Interviewer: The target is GreA, a bacterial transcription elongation factor, with this sequence: MEKIPMTPDGLARLEAELKSLKSVDRPAVIRAISEARDHGDLSENAEYHAARERQSFIEGRIKELEDVTSRAEVIDISKLSGDTVRFGATVSVLDEDSEEQTTYQIVGAHEADLKAGRISVASPIGKALIGKKVGDSIEVKAPGGSKFYEVTMVRFG

The starting design is a 67-residue minibinder: QVISLEEVEEIRRIVRNAGLSDRMFEHRYGRLKNLLESGAPDAKKRRALRRLRKAIRDGIAAARARQ

The predicted pose of the binder on its target:
């Protein structure tokens, strides 16, 4: 079974989502289906079909989260140190053309959230950053051409 | 003055003639050239020049490792 690297905070977020799906969303959709069934012909009932679609989504997400959390290999970021980018690192990069600085944390694919500054270790930029140090540069290929960045900070925690 | 356009063009010629030019070098050459042509602040020019020089050092190291 292939393990999935994850931060402690990331696992906690996924476990909270799983708990909410099981304790809130799943019961609510089961009730919605039952109520829709009581209102008439199920084959033509838009309320019933919408509730069944929500149920399918909820059950699929539950199964996904159960699999991901069972396969999680938690990496305690507080115990990491050094000058080299690896999983869990917080990294600042400078766009070599625009000179805009951006800070990311490198995390697992299932806990990535670009708006929160978390990038997947499996993403193109995440892969390019692994193994780099302050002062190193990376090339990240994109449809509009390559982007070049310089690593300006690496820290853990 | 950080470096002249003539000096940068000469550096590019030397690097290309030595077979040491790669994608990273050409990018950094282009960036520095653009900053010089636009009259950018010296701090930006110095950073671009430092990066260009690193690309050259890395190219030399890579060439030696292939021997």
């Amino acid at each position: 079974m292939e393990k999935i690297p994850m931060t402690p905070d990331g696992l906690a977020r996924l476990e909270a989502e799983l708990k909410s799906l099981k304790s809130v969303d799943r019961p609510a959709v089961i009730r919605a289906i039952s109520e829709a069934r009581d209102h008439g012909d199920l084959s033509e009932n838009a309320e019933y079909h919408a509730a069944r679609e929500r149920q399918s989504f909820i059950e699929g997400r539950i199964k996904e989260l159960e699999d991901v959390t069972s396969r999680a290999e938690v990496i305690d970021i507080s115990k990491l140190s050094g000058d080299t980018v690896r999983f869990g690192a917080t990294v600042s990069v400078l766009d070599e053309d625009s000179e805009e600085q951006t800070t990311y944390q490198i995390v697992g694919a299932h806990e990535a959230d670009l708006k929160a500054g978390r990038i997947s270790v499996a993403s193109p930029i995440g892969k390019a950053l692994i193994g780099k140090k302050v002062g190193d540069s990376i090339e990240v290929k994109a449809p509009g051409g390559s982007k070049f960045y310089e690593v300006t900070m690496v820290r853990f925690g | 003055q950080v470096i002249s356009l003539e000096e940068v063009e000469e550096i590019r010629r030397i690097v290309r003639n030595a077979g040491l030019s790669d994608r990273m070098f050409e990018h950094r050459y282009g960036r520095l050239k653009n900053l010089l042509e636009s009259g950018a602040p010296d701090a930006k020019k110095r950073r671009a020049l430092r990066r260009l020089r690193k690309a050259i050092r890395d190219g030399i190291a890579a060439a030696r490792a292939r021997q």

What is the site like?

Designer: It is mostly strands, with GreA's acidic Glu96, Asp97, Glu99, Asp136, Glu139 and Glu150 alongside its hydrophobic Ile138 and Phe148. The binder faces it with helices 2 and 3. All structures and outcomes here are computed, not measured, and real binding may differ.

Interviewer: On binder helix 2, Arg23 forms a salt bridge with target Glu139 and a hydrogen bond with Ser146. Does R23N improve the fit?

Designer: No, predicted binding is about unchanged, so the starting design stays. The mutant cannot be placed reliably, leaving its contacts unknown.

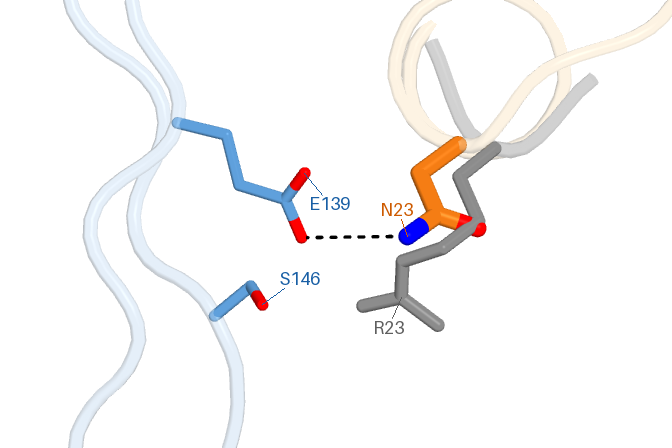
R23N near Glu139 and Ser146, with the old side chain gray, the new one orange and target residues blue. Dashes in these pictures mark polar contacts in a single prediction; some don't hold up in repeat predictions, and the text doesn't count them.

Interviewer: Next door, Met24 rests against target Phe148. What is the expected outcome of M24I?

Designer: Probably improved binding, and it becomes the current lead. Isoleucine touches target Ser137 as well as Phe148, suggesting that its branched shape suits these strands.

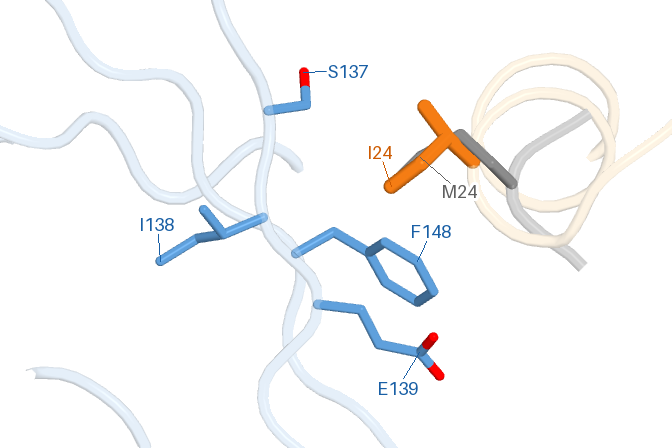
M24I beside target Ser137, Ile138, Glu139 and Phe148.

Interviewer: Val8, on binder helix 1, has no lasting target contact. Would V8A improve, impair or maintain binding?

Designer: It likely impairs predicted binding. Alanine makes no contact either, so the interface offers no explanation.

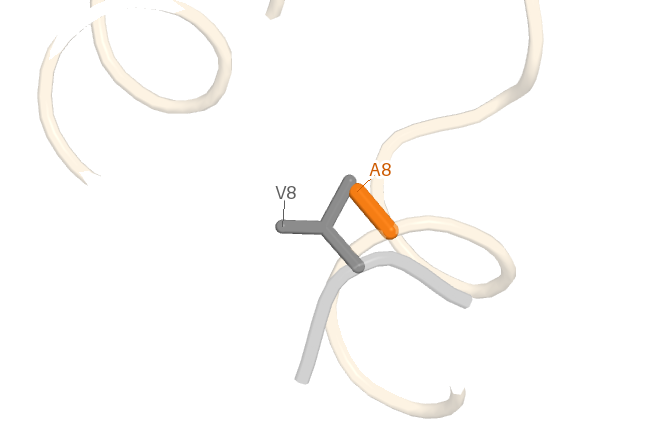
V8A, with no target residue nearby.

Interviewer: On helix 2, His27 touches target Asp97 and Phe148, while Arg31 hydrogen-bonds to the backbone of target Glu96 and Asp97. What happens to affinity with H27Y/R31N?

Designer: Predicted affinity falls sharply, and no dependable pose emerges. Tyrosine may be too bulky or asparagine too short, but their effects cannot be separated.

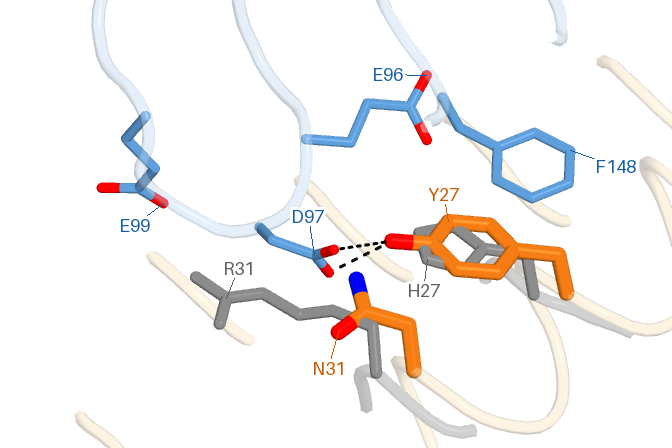
H27Y/R31N near target Glu96, Asp97, Glu99 and Phe148.

Interviewer: Arg28 on helix 2 pairs with target Glu96 and hydrogen-bonds to Ser137; Ala55 on helix 3 has no steady partner. How would you classify R28Q/A55S?

Designer: As affinity-enhancing in the prediction, so both join M24I in the current lead. Gln28 hydrogen-bonds to the same target residues, Ser55 makes no contact, and binder Ile24 now also reaches target Ile138 and Glu139. The smaller glutamine may let the helix settle closer, though either substitution could be responsible.

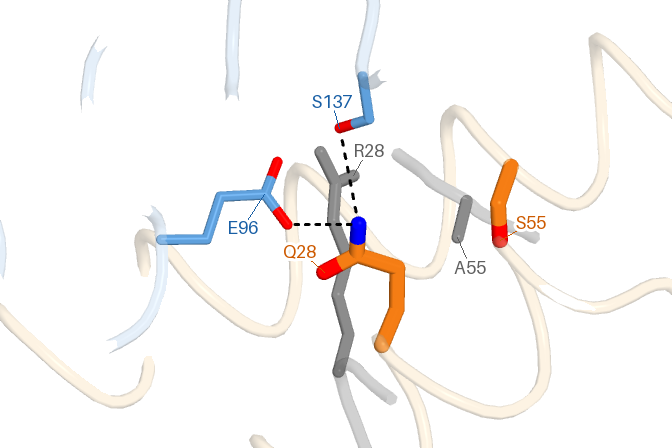
R28Q/A55S with target Glu96 and Ser137.

Interviewer: Leu36 on helix 2 lacks a regular target contact, while Arg47 on helix 3 pairs with target Glu99. Would L36I/R47E make binding worse or better?

Designer: Far worse, as modelled, with no trustworthy pose. Reversing the charge probably turns attraction to Glu99 into repulsion, although L36I may contribute.

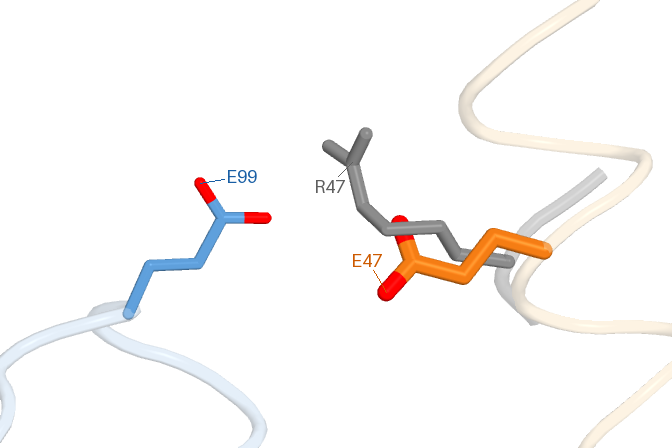
R47E near target Glu99, overlaid on the earlier design's pose.

Interviewer: R47T/R50Y replaces that same arginine and Arg50, which pairs with target Glu150 from helix 3. Does it improve complementarity?

Designer: No, computed binding worsens greatly. Neither new residue holds a target contact, so losing the salt bridges is the likely cause.

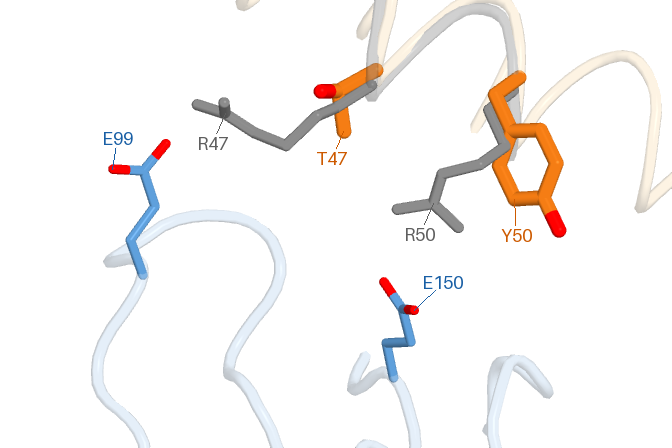
R47T/R50Y near target Glu99 and Glu150.

Interviewer: Binder Arg31 now pairs with target Glu99, and Lys54 on helix 3 touches target Gly135 and pairs with Asp136. What do you expect from R31Y/K54N?

Designer: Probably much diminished binding. The placement is uncertain, but removing two positive charges plausibly weakens attraction to this acidic surface.

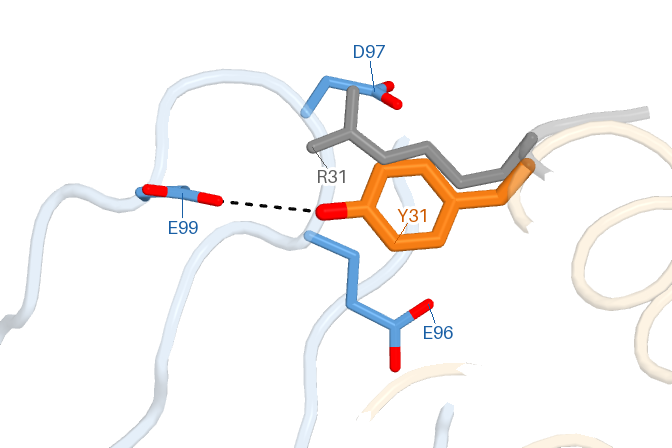
R31Y near target Glu96, Asp97 and Glu99.

Interviewer: Asp58 on helix 3 sits near target Asp136, a like charge. What is your estimate for D58N?

Designer: It likely impairs modelled binding. Asn58 has no steady partner, and relieving repulsion ought to help, so the contacts do not explain this.

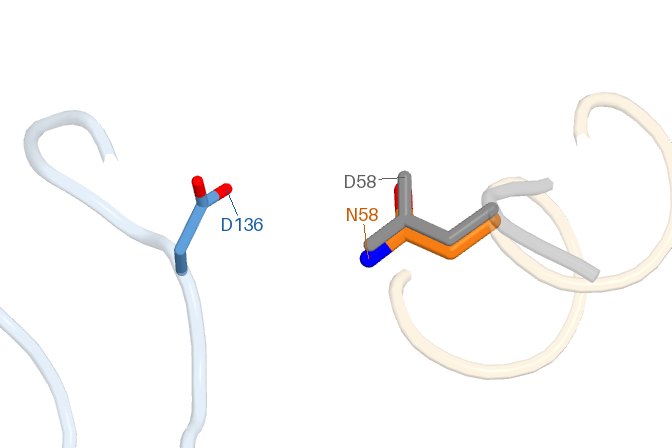
D58N near target Asp136.

Interviewer: On helix 3, Arg47 pairs with target Glu99, and Arg51 with target Glu96 and Glu150. What does R47M/R51K do to affinity?

Designer: Predicted affinity drops steeply. Lys51 keeps its salt bridges, but Met47 has none, and binder Arg50 loses target Glu150. Those missing charge pairs may account for it.

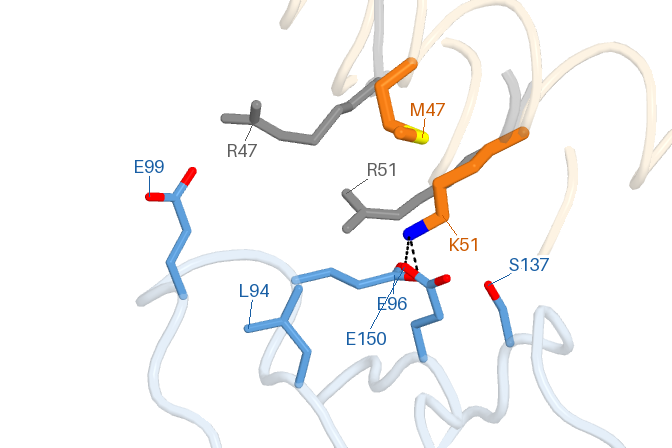
R47M/R51K among target Leu94, Glu96, Glu99, Ser137 and Glu150.

Interviewer: Binder Ile24 lies against target Ser137, Ile138, Glu139 and Phe148. Is the reversion I24M enhancing, reducing or neutral?

Designer: Strongly affinity-reducing, by prediction, and without a reliable pose. Flexible methionine probably fits this patch less snugly, consistent with the earlier gain from isoleucine.

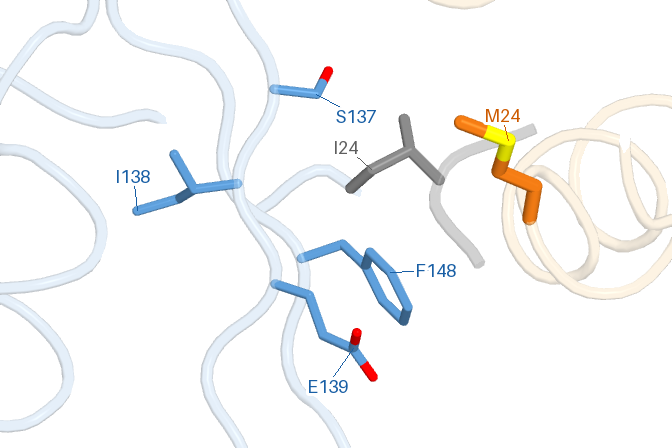
I24M overlaid on the earlier pose, beside target Ser137, Ile138, Glu139 and Phe148.

Interviewer: Lys45 and Arg46 on helix 3 make no persistent target contact. Would K45I/R46A bind worse or better?

Designer: Better, as computed, and both enter the current lead. Neither new residue engages GreA, but binder His27 and Arg31 gain hydrogen bonds to target Asp97 while some other contacts lapse. The effect may be indirect, perhaps through less crowding of positive charge on the helix.

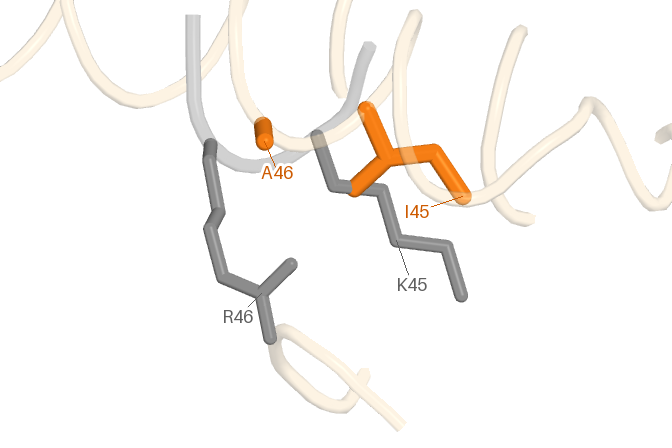
K45I/R46A, with no target residue nearby.

Interviewer: Binder His27 hydrogen-bonds to target Asp97 and leans on Phe148. Does H27L improve the fit?

Designer: No, predicted binding is far worse, and the pose is unresolved. Leucine offers neither a ring nor a side-chain hydrogen bond, and this position may need both.

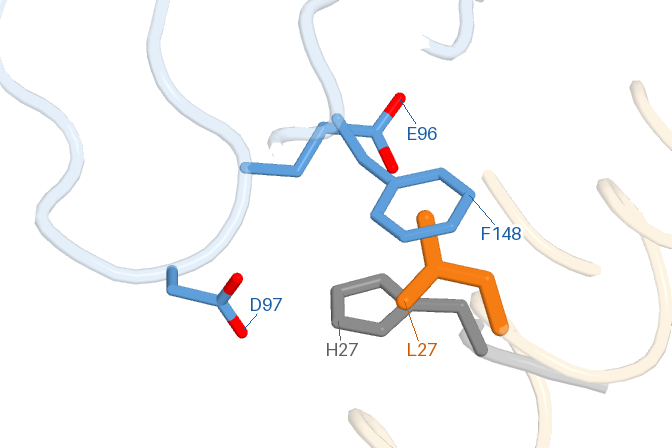
H27L overlaid on the earlier pose, near target Glu96, Asp97 and Phe148.

Interviewer: Binder Arg23 contacts target Glu139 and Ser146, and binder Arg51 contacts target Glu96 and Glu150. What is expected of R23Q/R51A?

Designer: Probably much weaker binding. No convincing pose emerges, but each substitution removes a charge that pairs with a glutamate, and either loss could matter.

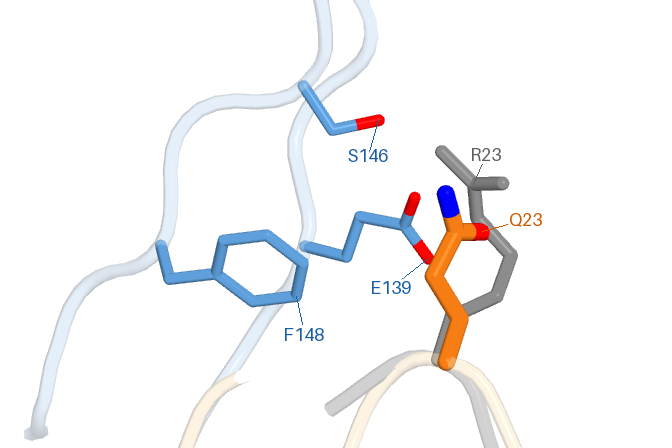
R23Q near target Glu139, Ser146 and Phe148.

Interviewer: Binder Ile24 now touches target Ser137, Ile138 and Phe148, while Ala43 on helix 3 has no stable contact. Would I24M/A43E improve, impair or maintain binding?

Designer: It is predicted to impair binding severely, with no clear placement. I24M alone is already damaging in the previous lead, so the added negative charge need not be the cause.

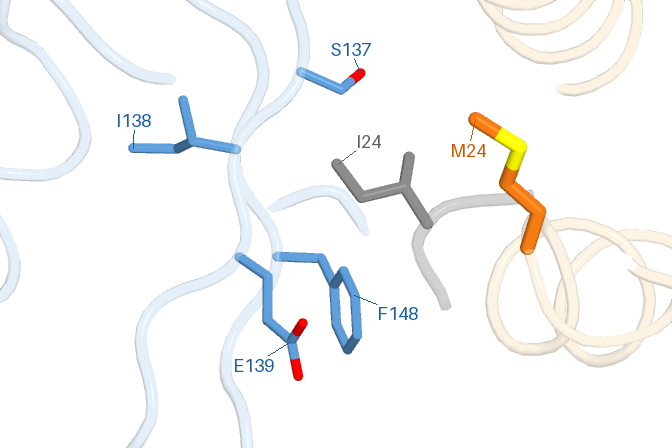
I24M laid onto the earlier pose, with target Ser137, Ile138, Glu139 and Phe148.

Interviewer: Binder Gln28 hydrogen-bonds to target Glu96 and Ser137, and binder Arg47 still pairs with target Glu99. What happens with Q28R/R47K?

Designer: Computed affinity falls a long way. Both new residues form salt bridges, yet binder Ile24 loses target Ile138, and binder Arg50 loses target Glu150. Side-chain shape seems to matter beyond charge, though neither substitution is isolated.

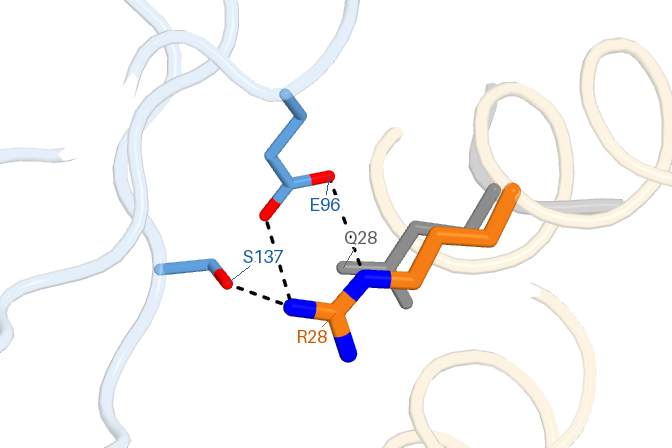
Q28R beside target Glu96 and Ser137.

Interviewer: At those same positions, with the same partners, how would you classify Q28N/R47A?

Designer: Strongly affinity-reducing in the prediction, with no credible pose. Asparagine may fall short of glutamine's partners, and alanine cannot form a salt bridge.

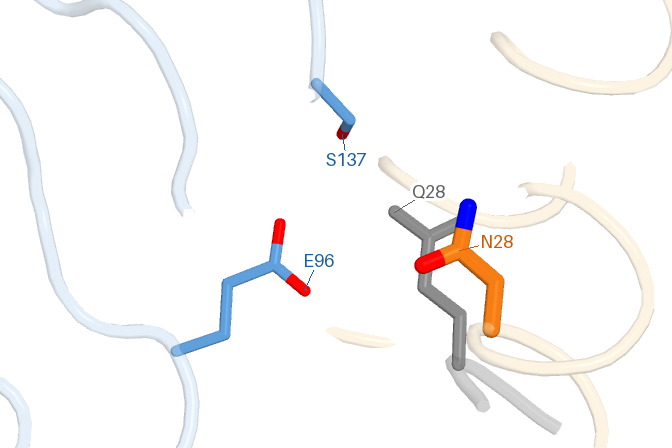
Q28N beside target Glu96 and Ser137.

Interviewer: Binder Arg23 lies along target Glu139, pairs with its charge and hydrogen-bonds to Ser146. Would R23S be worse or better?

Designer: Far worse, as predicted. Serine hydrogen-bonds to Glu139 but loses the salt bridge and Ser146, while binder His27 and Arg31 lose hydrogen bonds to target Asp97. Since R23N is about neutral in the starting design, arginine's value may depend on the surrounding interface.

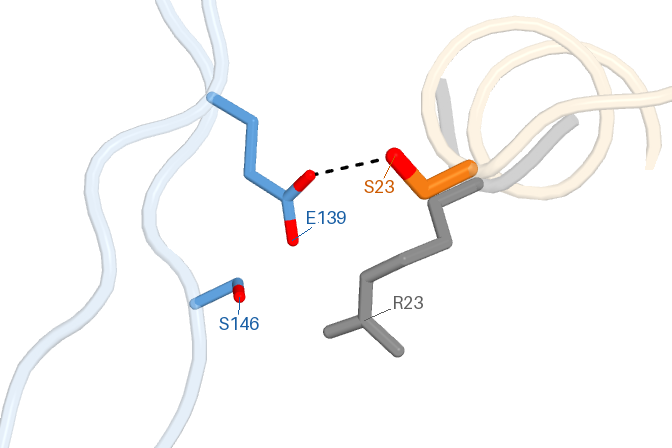
R23S near target Glu139 and Ser146.

Interviewer: Which design is best overall?

Designer: The one carrying M24I/R28Q/K45I/R46A/A55S, predicted to bind far better than the start, with a confidently modelled interface: QVISLEEVEEIRRIVRNAGLSDRIFEHQYGRLKNLLESGAPDAKIARALRRLRKSIRDGIAAARARQ

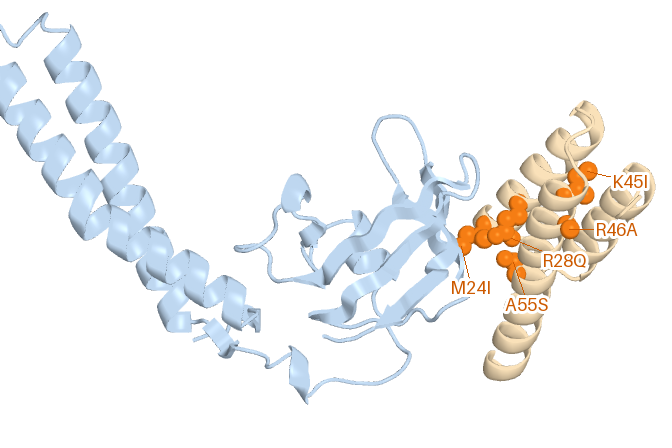
The final complex, with GreA pale blue, the binder pale orange and substituted side chains as orange spheres.

Interviewer: What does this target want from a binder?

Designer: The predictions favor a closely fitted helix 2 supported by positive charges. That means branched, hydrophobic Ile24 against target Ile138 and Phe148, a hydrogen-bonding His27 ring between target Asp97 and Phe148, and probably neutral Gln28 at target Glu96 and Ser137.

Around these, they favor binder Arg23 at target Glu139, Arg31 at the target's Glu96–Asp97 loop, Arg47 at target Glu99, Arg50 and Arg51 at target Glu150, and Lys54 at target Asp136, though most of that evidence comes from paired substitutions.

They disfavor stripping those charges, methionine at binder position 24 and leucine at 27. Every mutant replacing Arg47 fares far worse, even with lysine, although each carries a second change. Binder Val8 and Asp58 are also worth keeping, for reasons the contacts do not reveal.